Nanobody variants against a bacterial PqqD family protein

Target, a bacterial PqqD family protein: MKKSEVEKSKINLLDLIPVRNIKWEKKEDGLIILFKPKFEHAFFKKYVLPRLKKPYYKIKLDHVGSFTWELCDGSLRVKEVAKNLKDKFGEDVEPLYDRLALFLKSLEKTHLIFYKRQNK

Starting nanobody (VHH): QVQLVESGGGLVQPGGSLRLSCAASGFTISKSRMTWVRQAPGKGPEWIAVILGPWATENTDSTKGRFTISRDNAKNTLYLQMTSLKPEDTALYYCAKVDIKTLEIEYRGPGTQVTVSS

A model of the two together, with the target as the first chain:
């Protein structure tokens, strides 16, 4: 099936733009909690999940994770998120790119974020 | 030559606290998805907590917030802080490295026994 005349270029993670895709709360101490649904399938998510007493697993983000999560608002590329992390936390976040990649991959794999591309 | 070695288990009274340690060698904990699992007699393995990445953790509901997973990157060591211990927490506790691609346990340690009894 033919989709596009524009040949896909390699996509570097650093050029992707992360976007939050789940319910979350910011606590008074500035730390963020994510609410991961126990079911991901659309049918179960629509019809079963709302009837559970505890429909979500809670994911607790520390200070670095919370700072990163807030930057994932669709306005910054991953490379810019990385720069903000380095500027804010310095050596405490090293090795920065390995950690950021792991964090974002874990979130994206469970649909807590998605990526969008820059305008062409 | 990946190794995980747990320590800090033992006998403790109900209501007590215990901190388990998991020393890792052959890989870097800060770049890995790590979890604690317990195995009680006659029961299947139960995951307790997972570090999803460098800055996020998830805990099982069954511990009702009494257990906290953490790590010390300088010592390449994973921790499980256990509080308000109950007899039903009696189990072999082991740490494990999870393959991020398959979400399955890739390596585990031999475990450390926790016994909660009067």
């Amino acid at each position: 099936m033919k989709k596009s005349e524009v040949e896909k270029s390699k996509i570097n993670l650093l050029d992707l733009i992360p976007v939050r895709n789940i319910k979350w709360e910011k606590k008074e101490d500035g730390l963020i909690i994510l609410f991961k649904p126990k079911f991901e399938h659309a049918f179960f998510k629509k019809y079963v999940l709302p009837r559970l007493k505890k429909p979500y697993y809670k994911i607790k983000l520390d200070h670095v994770g919370s700072f990163t999560w807030e930057l994932c608002d669709g306005s910054l590329r991953v490379k810019e998120v990385a720069k903000n992390l380095k500027d804010k936390f310095g050596e405490d976040v090293e090795p920065l790119y390995d950690r950021l990649a792991l964090f974002l991959k874990s979130l994206e794999k469970t649909h807590l974020i998605f990526y969008k591309r820059q305008n062409k | 030559q990946v190794q995980l070695v747990e320590s800090g288990g033992g006998l403790v009274q109900p209501g007590g606290s215990l901190r388990l340690s998991c020393a890792a060698s052959g890989f870097t904990i800060s770049k890995s998805r790590m979890t604690w699992v317990r195995q009680a007699p006659g029961k299947g393995p139960e995951w307790i907590a997972v570090i999803l990445g460098p800055w996020a953790t998830e805990n099982t509901d069954s511990t009702k917030g009494r257990f906290t997973i953490s790590r010390d990157n300088a010592k390449n060591t994973l921790y499980l802080q256990m509080t308000s211990l109950k007899p039903e927490d009696t189990a072999l506790y082991y740490c494990a490295k999870v393959d991020i691609k398959t979400l399955e346990i890739e390596y585990r340690g031999p475990g450390t026994q926790v016994t909660v009894s009067s």

The site combined a target strand, Y56 to L61, with a helical surface where hydrophobic V64, L85, L100, L102 and F103 lay among D98, R99, S106 and K109. The binder's CDR2 spanned strand and helices, CDR1 sat near target P95 and D98, and CDR3 reached target K109. Residues are numbered sequentially along each chain, not by an antibody scheme. All structures and binding effects described here were computed, and none was measured.

The first variant was W55G. In CDR2, W55 made a backbone-to-backbone hydrogen bond with target D62 and lay against D62, V64, G65, L85, R99, L100 and F103. The variant ranked lower than the starting design. It could not be placed reliably on the target, but removing the indole presumably left a largely hydrophobic pocket empty.

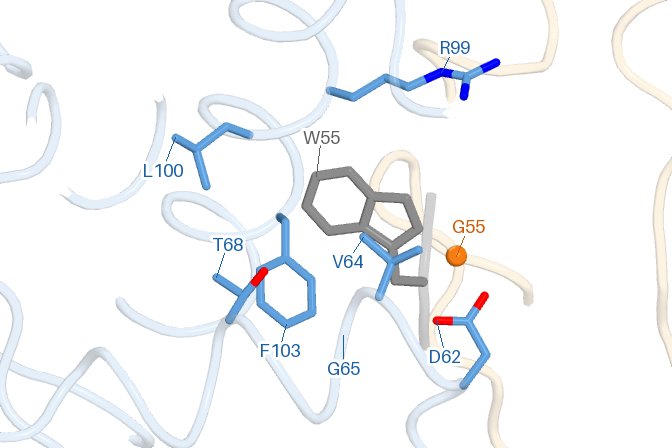
W55G laid onto the starting pose near target D62, V64, R99, L100 and F103, with the old side chain gray, the new residue orange and target residues blue. In every panel, a dashed line is a polar contact in that particular model; the text follows the consensus of the predictions, so the two can differ.

R33H changed a CDR1 arginine that only grazed target S106. The calculation disfavored it relative to the start. No dependable binding mode emerged, and so light an original contact does not explain the loss.

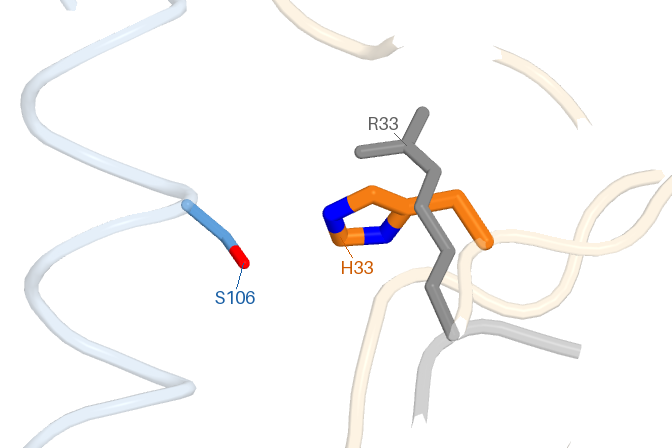
R33H beside target S106.

G53A added a methyl group to a CDR2 glycine in marginal contact with target L102. This was predicted to be damaging. The variant's placement was uncertain; the loop may need a backbone shape that glycine adopts more easily, or may lack room for a side chain.

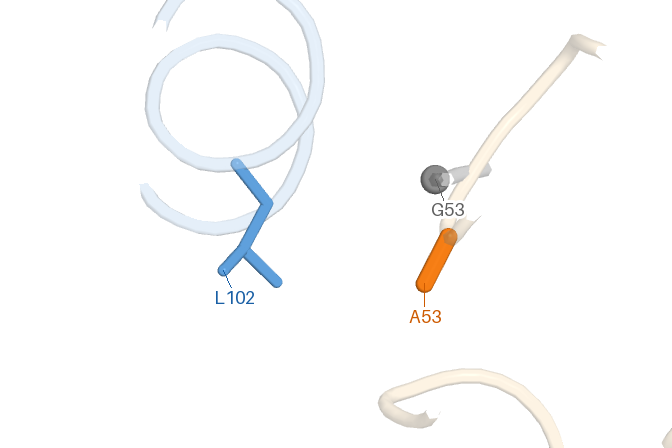
G53A with target L102.

W55F put a smaller aromatic ring where tryptophan had touched target V64, L85, L100, F103 and their neighbors. It scored below the starting design and gave no trustworthy pose. Together with W55G, this suggested that the pocket needs the size and shape of the whole indole.

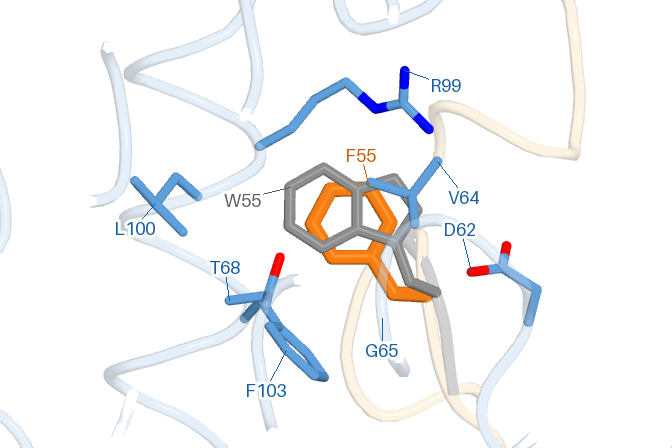
W55F among target D62, V64, G65, R99, L100 and F103.

K31Y replaced a CDR1 lysine that rested on target P95 and formed a salt bridge with D98. The two designs ranked about level, and the start remained the best design so far. The modelled complex was too uncertain to show whether tyrosine made up for the salt bridge with other contacts.

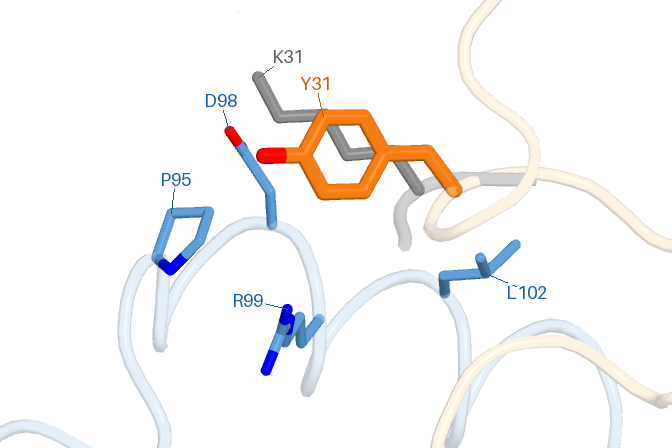
K31Y near target P95, D98, R99 and L102.

S30D altered the adjacent CDR1 serine, which brushed target R99 and L102. The change was predicted to be advantageous and was carried forward. D30 formed a salt bridge with target R99, so the gain probably came from turning a glancing contact into a pairing of opposite charges.

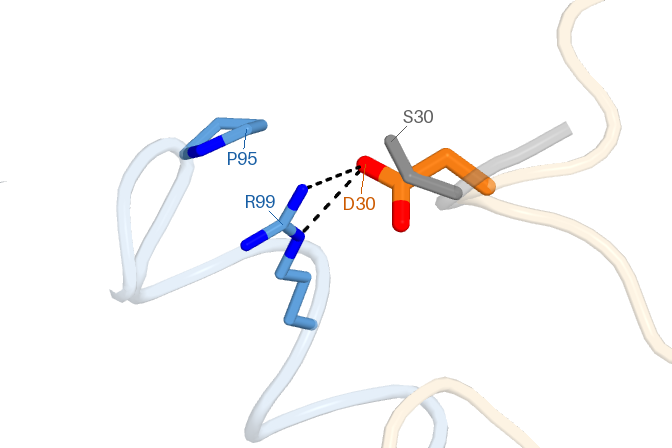
S30D with target P95 and R99.

T57V was made on the S30D design, at a CDR2 residue whose backbone hydrogen-bonded to that of target K60. It was predicted to be tolerated, with no clear gain, and was not kept. Valine preserved the bond, which does not involve the threonine hydroxyl.

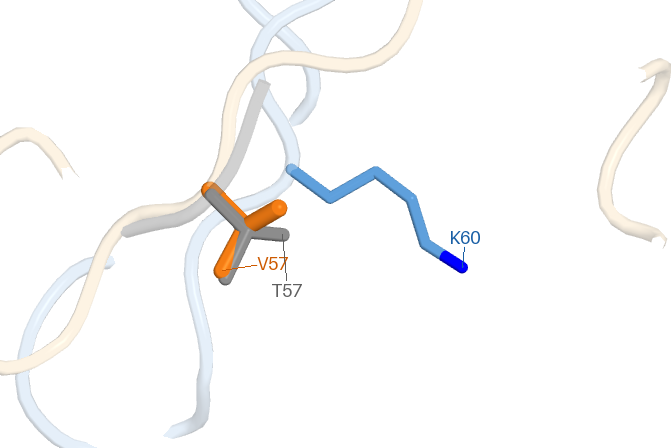
T57V next to target K60.

T57W put a much larger side chain on the same backbone partner of target K60. The ranking hardly moved, and T57 stayed. Tryptophan kept the hydrogen bond and also lay along target K60, L61 and D62. That these added contacts brought no benefit suggested that the position contributes mainly through its backbone.

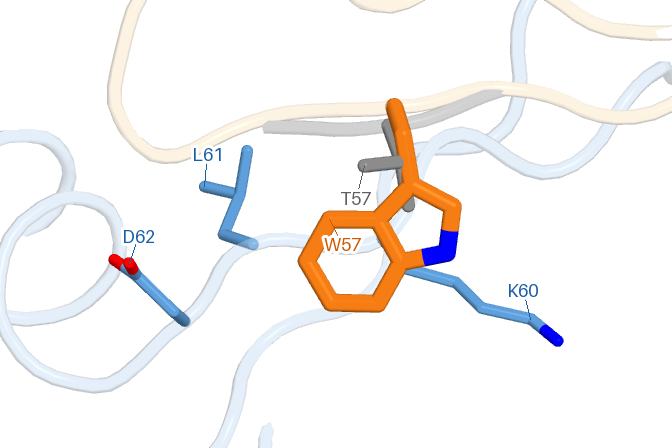
T57W alongside target K60, L61 and D62.

K31L exchanged the lysine that, in the S30D design, touched target P95 and D98 and paired with the charge of D98. The calculation favored it, making S30D/K31L the best design so far. L31 gave up the salt bridge and settled against target D98 and R99. Leucine may fit the nonpolar stems of these side chains well enough to outweigh the lost ion pair.

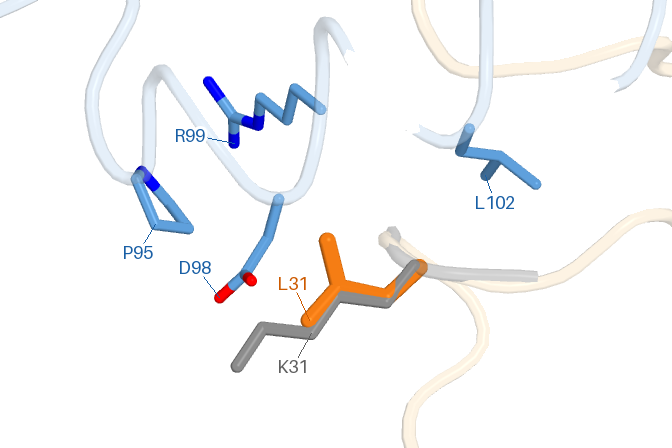
K31L with target P95, D98, R99 and L102.

E58M changed a CDR2 glutamate that formed a salt bridge with target K36 and contacted Y57 and I59. It was predicted to stabilize the complex, and S30D/K31L/E58M became the best design so far. M58 retained the contacts with target Y57 and I59 without the salt bridge. This aromatic and aliphatic patch probably suits a nonpolar chain better than a carboxylate, which is costly to strip of water.

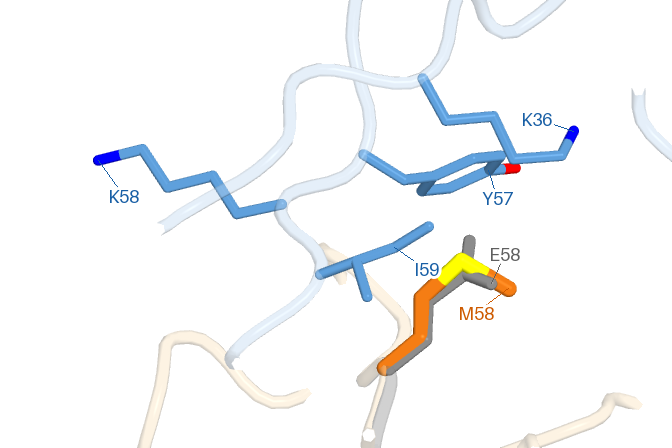
E58M near target K36, Y57, K58 and I59.

L103I moved the branch point of a CDR3 leucine that leaned on target K109. The variant scored below the best design so far. I103 only skimmed that lysine, perhaps because branching close to the backbone puts less bulk where leucine had met it.

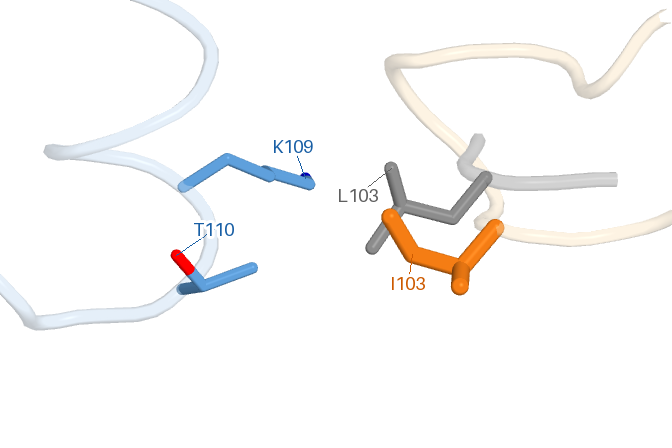
L103I beside target K109 and T110.

P54K replaced the CDR2 proline seated against target R99, L102 and F103. It was predicted to be severely damaging. Of those contacts K54 kept only R99, bringing two positive charges close together. Binder L31 also lost target D98, and the L52 backbone lost its hydrogen bond to target S106. Repulsion and poorer hydrophobic contact probably combined to unsettle the interface.

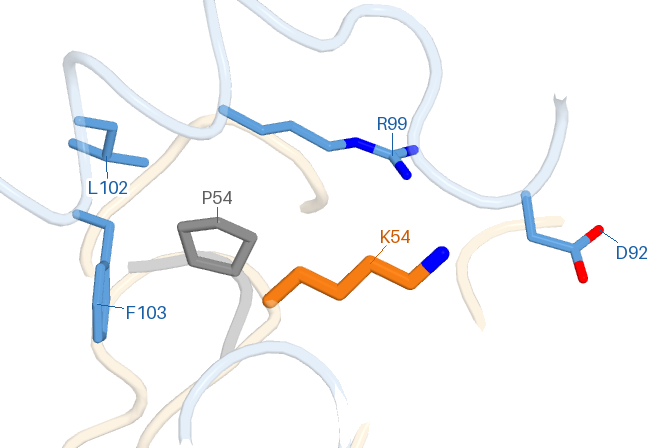
P54K with target D92, R99, L102 and F103.

P54V placed a small nonpolar residue where proline met target R99, L102 and F103. It ranked lower than the best design so far. Valine touched the same residues and binder L31 gained target L102, but L31 lost target D98, L52 lost its bond to target S106, and W55 lost target L85. The proline ring may hold CDR2 in a shape that positions its neighbors.

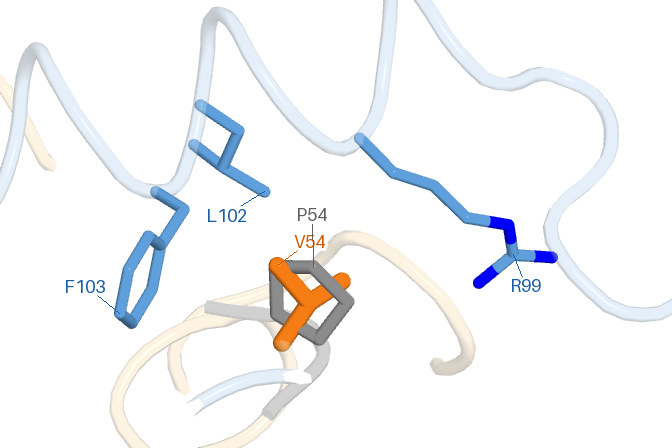
P54V among target R99, L102 and F103.

L103V shortened the CDR3 residue lying against target K109. The calculation disfavored the change. V103 had no consistent contact with the target, while binder W55 parted from target L85 and binder I100 from target S106. Valine seemed too short to reach the lysine.

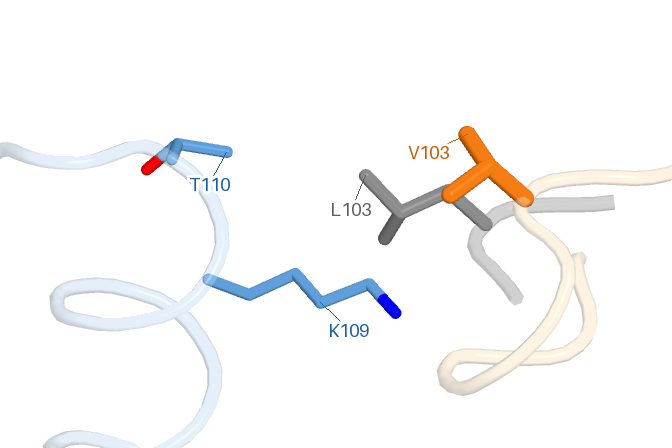
L103V near target K109 and T110.

L31M substituted an unbranched chain for the leucine resting on target D98 and R99. It scored far below the best design so far. M31 contacted target L102 instead, and binder L52, W55 and I100 lost their respective interactions with target S106, L85 and S106. Hydrophobicity alone seemed insufficient here, and the longer chain may have shifted the binder by settling elsewhere.

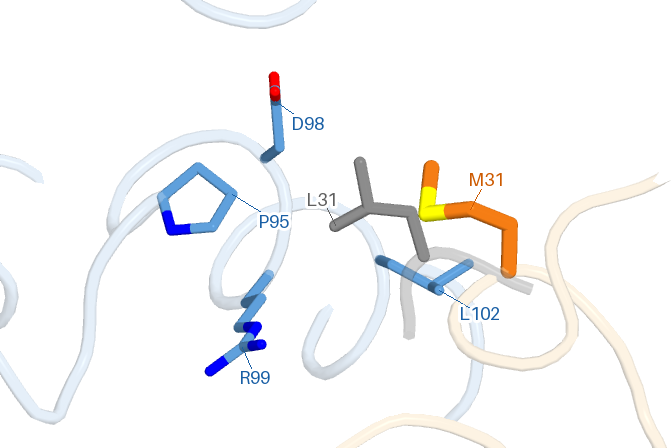
L31M with target P95, D98, R99 and L102.

L52V trimmed a CDR2 leucine that touched target I59 and hydrogen-bonded through its backbone to S106. The change was predicted to be tolerated but offered no advantage, so L52 was retained. Valine kept the bond and no longer reached target I59, suggesting that this side-chain contact mattered little.

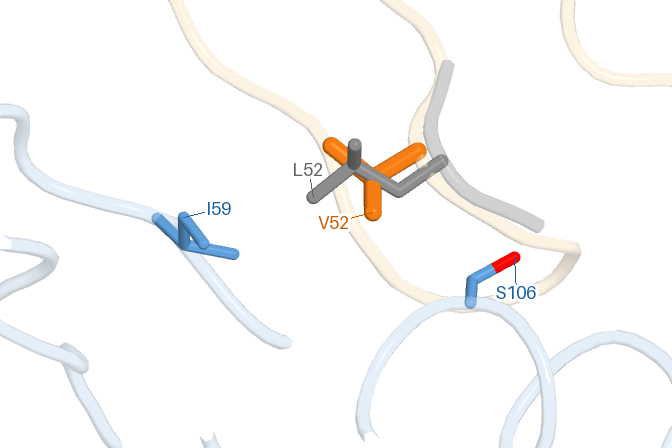
L52V with target I59 and S106.

L103W enlarged the CDR3 leucine that contacted target K109. It was predicted to destabilize the complex strongly. W103 lay against target H41 and F43 instead. Binder L31 gained target L102, M58 gained target F44, and R33 formed a hydrogen bond to target S106. Meanwhile binder L52 and I100 lost their interactions with S106, and W55 lost target L85. The bulky ring probably drew the binder into a different arrangement whose new contacts did not repay those lost.

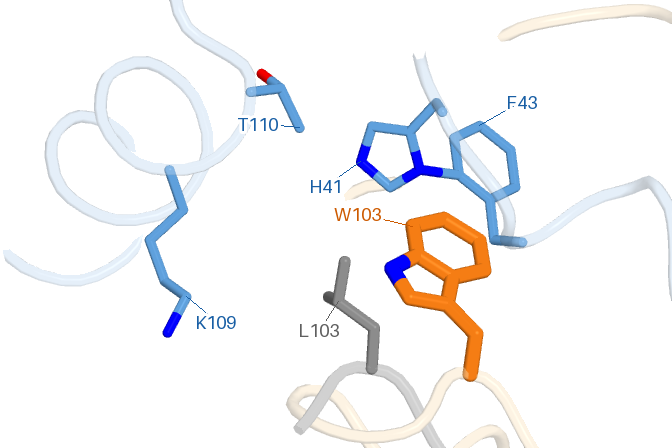
L103W with target H41, F43, K109 and T110.

The best design overall was S30D/K31L/E58M, which ranked far higher than the start and had a confidently predicted interface.

Final sequence: QVQLVESGGGLVQPGGSLRLSCAASGFTIDLSRMTWVRQAPGKGPEWIAVILGPWATMNTDSTKGRFTISRDNAKNTLYLQMTSLKPEDTALYYCAKVDIKTLEIEYRGPGTQVTVSS

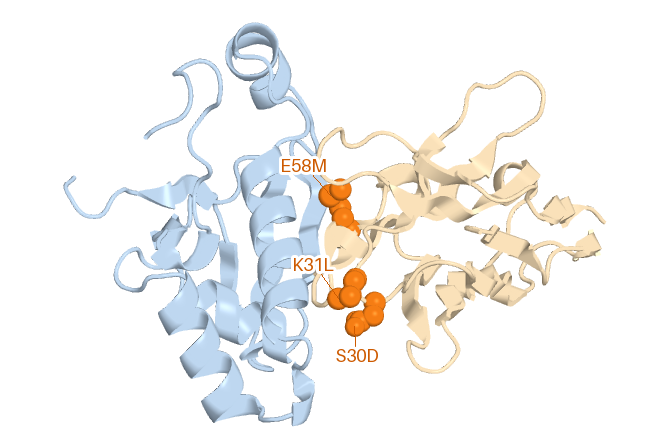
The final complex, with the target pale blue, the binder pale orange and the side chains changed by S30D/K31L/E58M as orange spheres.

For this target, the predictions favored a binder centered on CDR2: tryptophan at 55 in the hydrophobic pocket, glycine at 53 and proline at 54 leading into it, and nonpolar methionine at 58 against target Y57 and I59. Binder positions 52 and 57 supplied backbone hydrogen bonds and accepted the side chains tried. In CDR1 the preference was for aspartate at 30, opposite target R99, and leucine at 31. In CDR3 it was for leucine at 103 against target K109. The modelled interface also included binder W47 on target Y57, D61 paired with target K38, I100 on target K105 and S106, and the K101 backbone bonded to target K109, though none of these was varied.

The predictions argued against shrinking binder W55, replacing G53 or P54, putting histidine at 33, or using a beta-branched residue at 103. They weighed most heavily against lysine at 54 beside target R99, methionine at 31 and tryptophan at 103.